Biochemist: A tryptophan sits on a strand in the binding site of our target, an SMI1/KNR4 family protein from Sporichthya.

The target is: MWTAWLRGLDSLPDAVSLAEPVDPDALGDAEVRLGLMLPEDLRSLLSETDGLGGAGRGEPVWPVERIAAENVLLRSEGSTPALPDGADDDLLFFGDAGKGQLFAYELDAGGEISDPDVFIWQPGLGEAVWIASDLQSLLDDWVRGELTT

The starting minibinder is: EEEEEERERERRREEIEEMEEIIPILIRKIRRYMENGDKLSERSRRNLWRNMSLLIRLMERLEEMERQ

Modelled complex:
Amino acid sequence: MWTAWLRGLDSLPDAVSLAEPVDPDALGDAEVRLGLMLPEDLRSLLSETDGLGGAGRGEPVWPVERIAAENVLLRSEGSTPALPDGADDDLLFFGDAGKGQLFAYELDAGGEISDPDVFIWQPGLGEAVWIASDLQSLLDDWVRGELTT
Amino acid sequence: EEEEEERERERRREEIEEMEEIIPILIRKIRRYMENGDKLSERSRRNLWRNMSLLIRLMERLEEMERQ
């Protein structure tokens, strides 16, 4: 259980907010708008809390409606950041580090998310940096303050 | 031309700031995963190599930009 795991961490910031579980219909509608299925880790988190954030450390997981809206907007305006050759060309953004840098999954060649790895997009550098092996590792680092310097 | 030069200087400052923020995080992540090197999956080893290559490129770019 994600919320139980988070509450058991010694370093949970005081101002972290949990939300109501996502409406399954809203999750399904978001996936239709995105044209893909969200990874199981993210779906299971959203099923316990529709978004996670606060404490002045950004919103490491956005509510599902925001995930859909931000990615649809980025793709429709042709503003999906270009990725270097030899890496996946597309990202699915799902959260942020609080300074304009975005957390993302990489899409495979079929436009689906098949790896649990999490990347942070560096817009000034045009680079996606591998930052965590899965969502739990990302959130553990976020709670501990290890995603910032 | 002056506005274009100012935009270029601003992009350069932002790039330097981003590099200075991410490089320490990269180093820590690389060190953590190298300490577990025998246990890494093939996917994680690929991503570790990708991060090491990126770190080298960023440090070279930062040195080049700071010489000016």

How do they meet?

Structural biologist: Two binder helices lie across the target's strands and loops, around that tryptophan, W130. All structures and outcomes here are computational estimates, and none has been measured.

Biochemist: Take E to L at position 15 and R to W at position 43.

Structural biologist: The binder's E15 touches target L125, while its R43 lies along D115, P116 and D117, pairing with D117. The predicted effect is neutral. L15 meets G124 and L125, and W43 covers S114 through P116, perhaps offsetting the lost salt bridge. We keep the starting design.

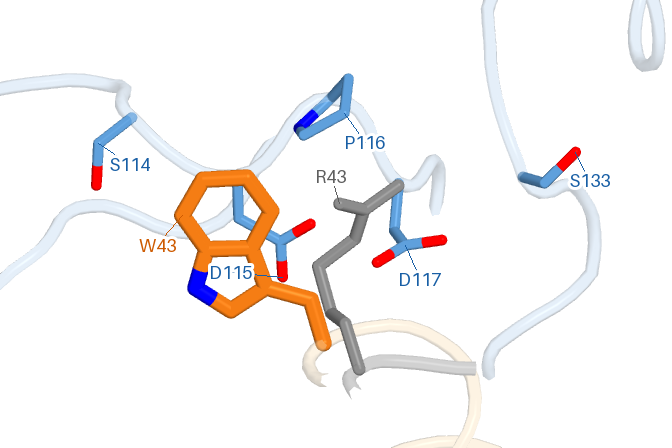
R to W at position 43 near S114 through D117, with the old side chain gray, the new one orange and target residues blue. The close-ups each come from a single predicted structure, whose polar contacts are dashed; the discussion ignores those that don't recur across predictions.

Biochemist: What about R to F at position 28 and R to N at position 57?

Structural biologist: These arginines pair with target E146 and E127, respectively. The mutant is expected to reduce affinity. F28 merely rests against E146 and N57 has no stable partner, so lost charge pairing may be responsible.

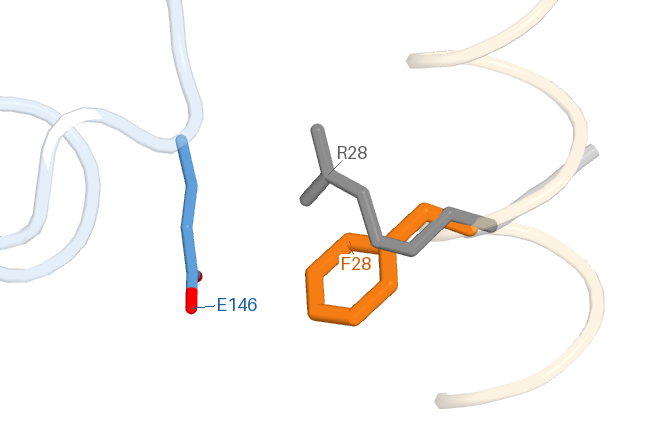
R to F at position 28 beside target E146.

Biochemist: And E to F at position 15 with R to K at position 43?

Structural biologist: The originals contact target L125 and the D115 loop. The predicted effect is negative. F15 still touches L125, but K43 pairs with D115 and leaves P116 and D117. Positive charge alone apparently cannot replace arginine's broader contact.

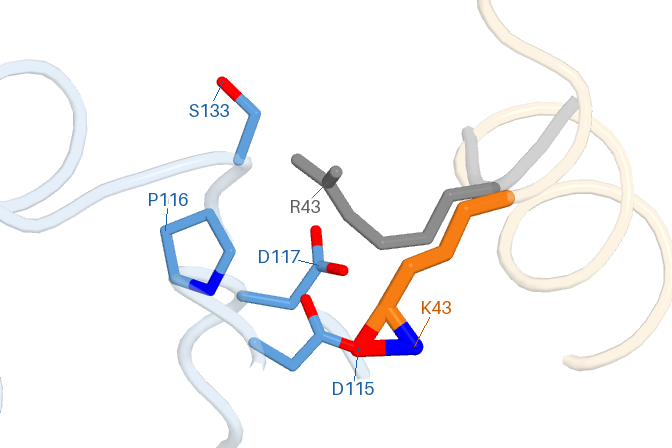
R to K at position 43 near target D115, P116 and D117.

Biochemist: Next, L to R at position 26, S to I at position 44 and R to K at position 61?

Structural biologist: L26 sits against target V129, S44 against W130, and R61 has no consistent partner. The predicted effect is strongly negative, with no reliable binding arrangement. Putting a charge against V129 could be costly, but the mutations cannot be separated.

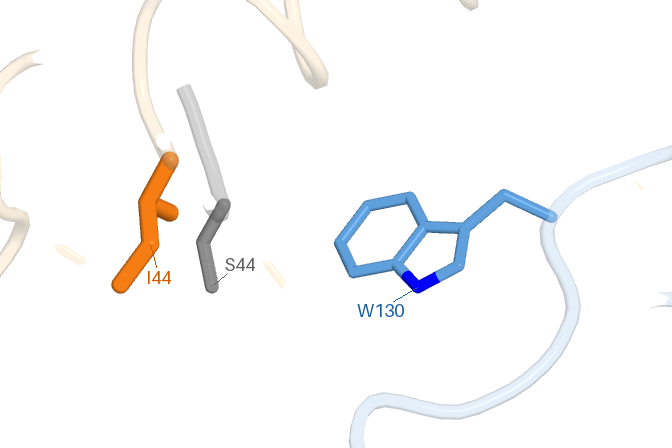
S to I at position 44 beside target W130, with the mutant overlaid on the earlier pose.

Biochemist: How about I to S at position 25, Y to M at position 33 and R to K at position 50?

Structural biologist: I25 contacts target T148 and T149, and Y33 contacts W130. R50 pairs with E106 and leans on F119. This mutant is expected to reduce affinity sharply. Its placement is too uncertain to reveal why.

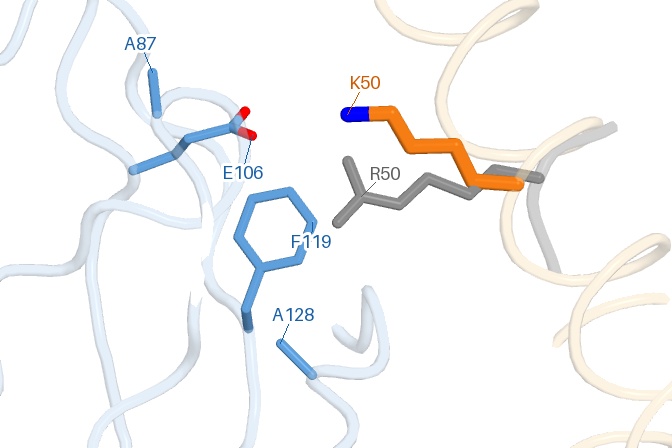
R to K at position 50 near target E106 and F119.

Biochemist: Consider E to D at position 18 and K to I at position 29.

Structural biologist: E18 hydrogen-bonds to the target backbone at G124 and L125. K29 bonds to the I131 backbone and pairs with D141. Expected affinity is essentially unchanged, so we leave these out. D18 retains the G124 bond, and I29 nestles against W130 and I131, possibly trading polar contacts for nonpolar ones.

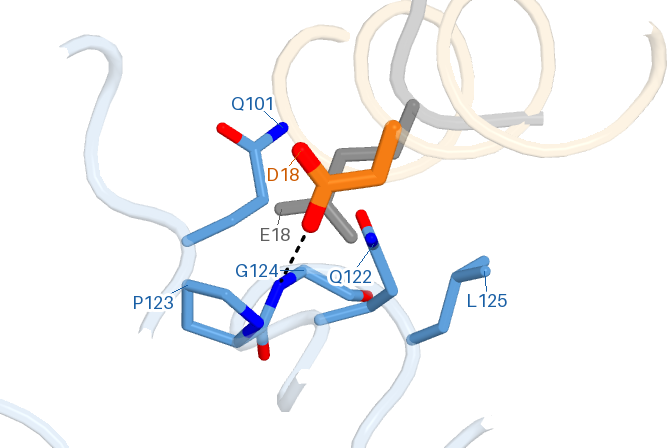
E to D at position 18 beside target Q122 through L125.

Biochemist: What of R to Q at position 43, R to Y at position 50 and R to Q at position 57?

Structural biologist: Those arginines pair with target D117, E106 and E127, in that order. Here the predicted effect is negative. Q43 touches only D115, Y50 bonds to the A128 backbone, and Q57 loses contact. Neutral residues probably complement this acidic surface less well.

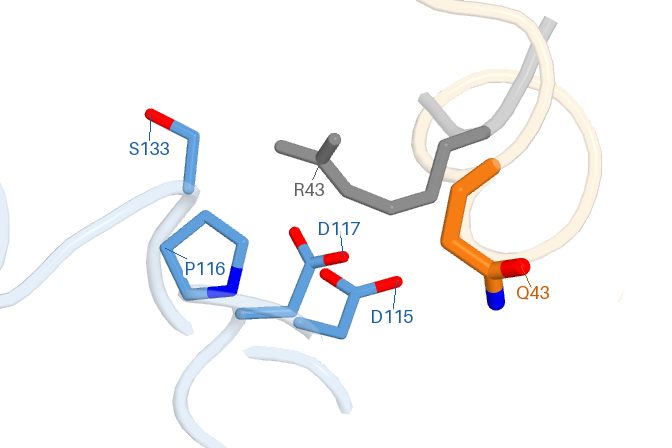
R to Q at position 43 near target D115, P116 and D117.

Biochemist: Then E to R at position 18 and R to H at position 50?

Structural biologist: E18 holds the target's G124 loop, and R50 spans E106 and F119. The pair is expected to reduce affinity. R18 only grazes Q122 and P123, H50 moves to P84, and the first helix loses contacts with L125. Both anchor points seem loosened.

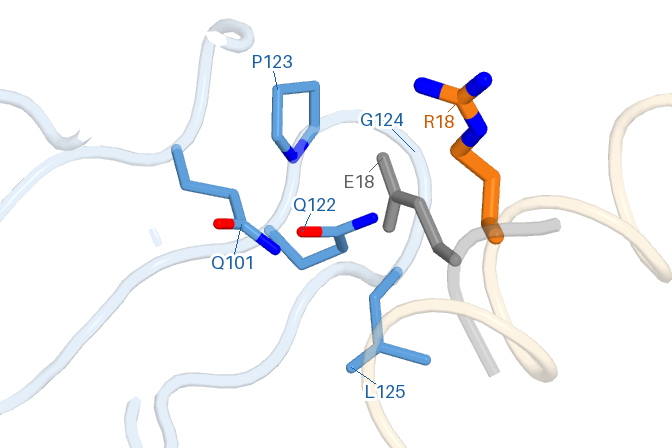
E to R at position 18 beside target Q122 through L125.

Biochemist: Suppose K to S at position 29, L to A at position 48 and L to D at position 54.

Structural biologist: K29 engages target I131 and D141, L48 brushes W130, and L54 lies on E127 and V129. The predicted effect is strongly negative. The binder shifts, with S29 and A48 against W130 and D54 scarcely reaching V129. These smaller side chains may leave the strand poorly covered.

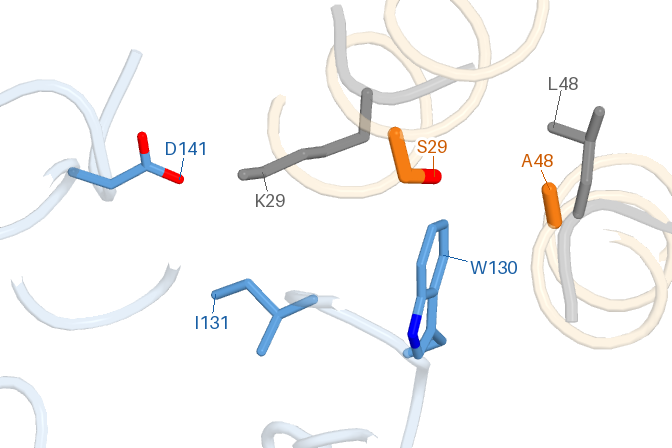
K to S at position 29 and L to A at position 48 near target W130, I131 and D141.

Biochemist: And R to N at position 43 with N to F at position 51?

Structural biologist: R43 pairs with target D117, while N51 touches W130 and hydrogen-bonds to its backbone. They are expected to reduce affinity greatly, and no dependable pose emerges. Phenylalanine's side chain cannot make that hydrogen bond, which may contribute.

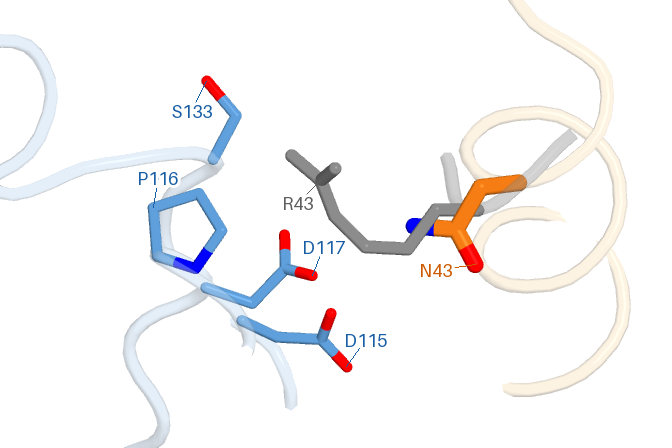
R to N at position 43 near target D115 through D117, with the mutant overlaid on the earlier pose.

Biochemist: What happens with N to Q at position 47, R to E at position 50 and L to V at position 58?

Structural biologist: N47 bonds to target D117 and touches W130, R50 pairs with E106, and L58 meets L125. The predicted effect is again strongly negative. Q47 contacts F119 and W130 but loses its bond, while E50 and V58 disengage. Repulsion between E50 and target E106 is a plausible factor.

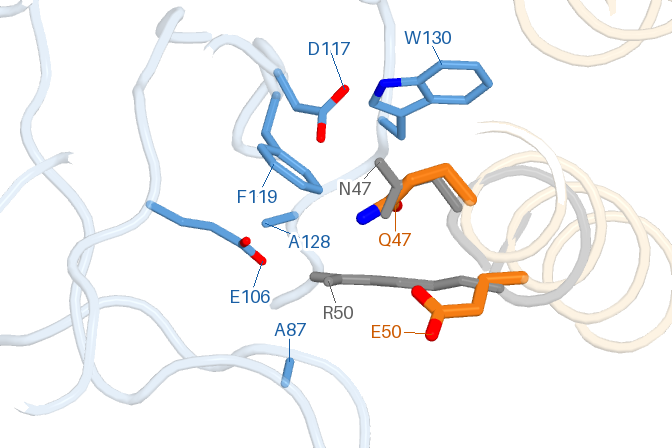
N to Q at position 47 and R to E at position 50 near target E106, D117, F119 and W130.

Biochemist: How do E to V at position 18 and Y to M at position 33 fare?

Structural biologist: E18 bonds to the target's G124 loop, and Y33 rests on W130. The mutant is expected to reduce affinity. M33 still touches W130, but V18 meets G124 and L125 without hydrogen bonds, and neighboring binder residues lose L125. That loop may prefer an acidic partner.

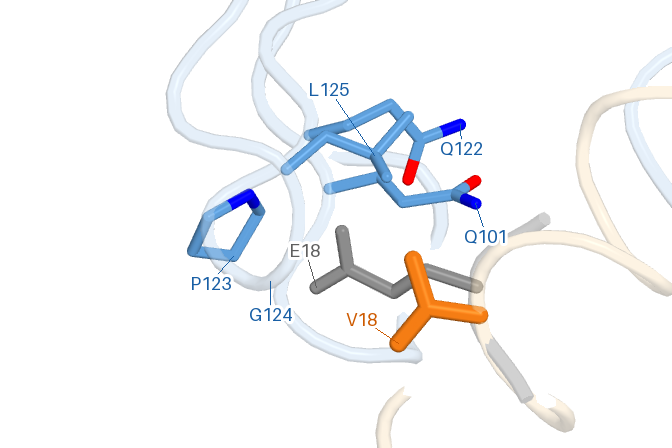
E to V at position 18 beside target Q122 through L125.

Biochemist: Now I to F at position 22 and L to S at position 58?

Structural biologist: I22 contacts target Q122 and V129, and L58 contacts L125. The predicted effect is negative. F22 additionally reaches I120 and L125, but S58 hardly meets L125, and binder E15 and E18 lose it. The ring may crowd its neighbors, or serine may be too small.

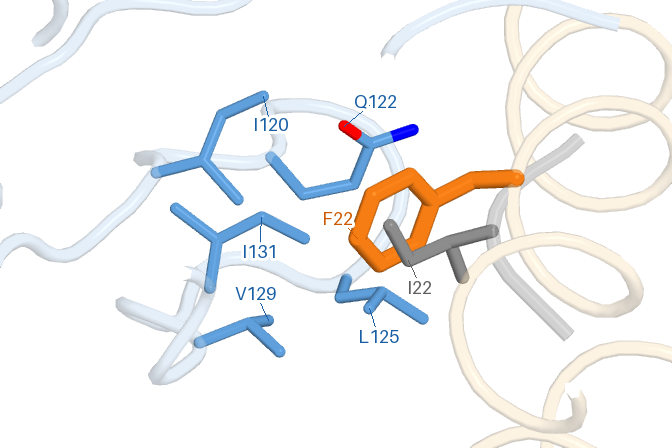
I to F at position 22 among target I120, Q122, L125 and V129.

Biochemist: Take K to M at position 29 and L to T at position 48.

Structural biologist: K29 engages target I131 and D141, and L48 skims W130. This pair is expected to enhance affinity and becomes the best design so far. M29 lies against W130 and I131, while T48 remains peripheral. Methionine's flexible, nonpolar chain probably suits that patch, although neither mutation is tested alone.

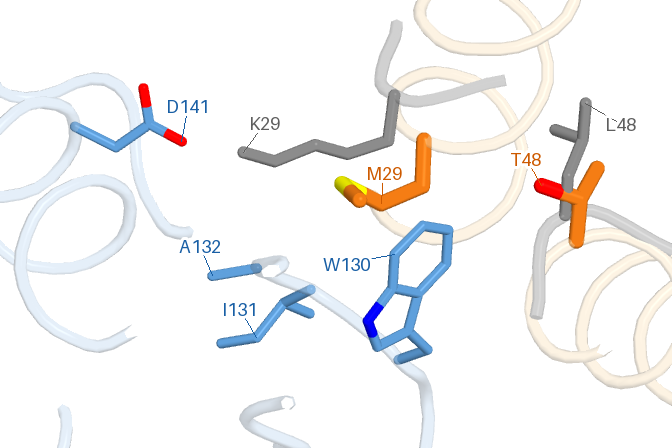
K to M at position 29 and L to T at position 48 near target W130, I131 and D141.

Biochemist: On that background, I to M at position 22, L to Y at position 40 and S to D at position 44?

Structural biologist: I22 touches target Q122 and V129, L40 in the binder's loop has no lasting contact, and S44 touches W130. The predicted effect is positive, making this the best design so far. M22 keeps the same partners, and Y40 reaches W130. That aromatic contact may outweigh any repulsion from D44, which stays on W130 but sits near target D117.

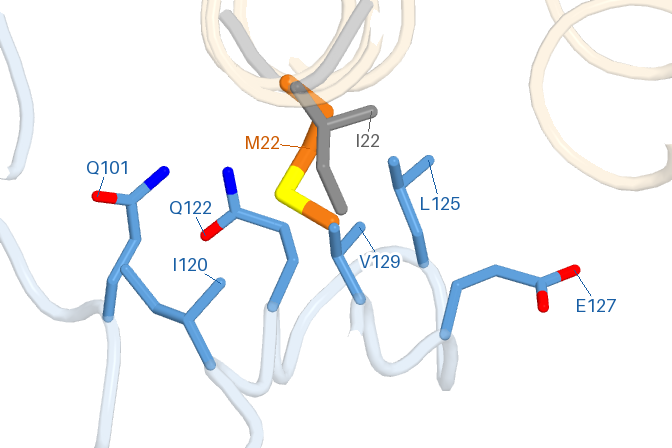
I to M at position 22 near target Q122 and V129.

Biochemist: What about L to I at position 26 and I to L at position 27?

Structural biologist: L26 rests on target V129, while I27 has no regular partner. The predicted effect is negligible, so neither is kept. I26 still meets V129 and L27 stays clear of the target, as might be expected of such similar side chains.

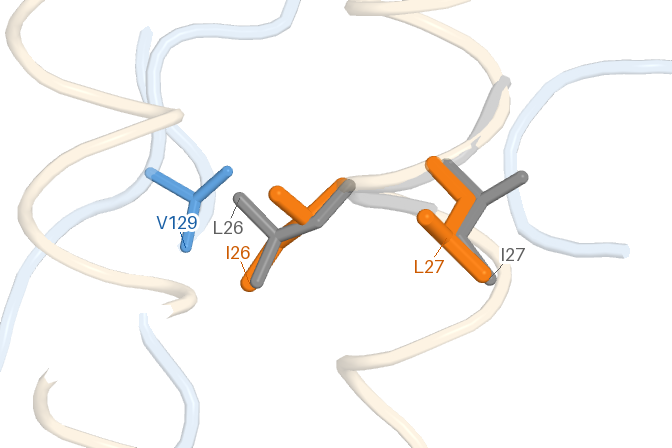
L to I at position 26 and I to L at position 27 near target V129.

Biochemist: And R to L at position 32 with L to E at position 54?

Structural biologist: R32 pairs with target D141 and E146, and L54 touches E127. Predicted affinity stays about level, and these are not adopted. L32 disengages, but binder R28 pairs with both acids, perhaps compensating. E54 bonds to the G126 backbone but sits near the like-charged E127, which loses its salt bridge to binder R57.

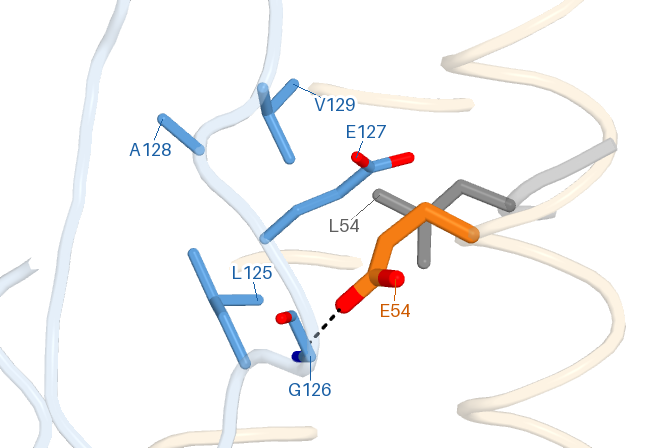
L to E at position 54 near target G126 and E127.

Biochemist: Which design comes out best overall?

Structural biologist: The one carrying M22, M29, Y40, D44 and T48. It has a confidently modelled interface and is expected to bind far better than the start.

Its sequence is: EEEEEERERERRREEIEEMEEMIPILIRMIRRYMENGDKYSERDRRNTWRNMSLLIRLMERLEEMERQ

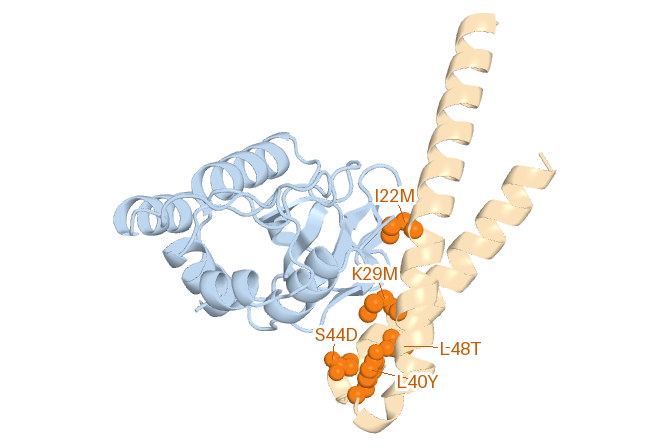
The final complex, with the target pale blue, the binder pale orange and side chains that differ from the start as orange spheres.

Biochemist: So what does this target want from a binder?

Structural biologist: The predictions favor nonpolar cover for target V129, W130 and I131: methionine at binder positions 22 and 29, leucine or isoleucine at 26, and tyrosine at 40. They favor keeping asparagines at 47 and 51 for hydrogen bonds, an acidic residue at 18, and leucine at 58. Arginines at 28, 43, 50 and 57 suit the acidic rim, though tryptophan at 43 is tolerated.

Since mutations come in groups, individual assignments remain tentative. Still, the predictions argue against replacing R50, putting a charge at 26 or a bulky ring at 51, and shrinking several side chains that face the strand at once.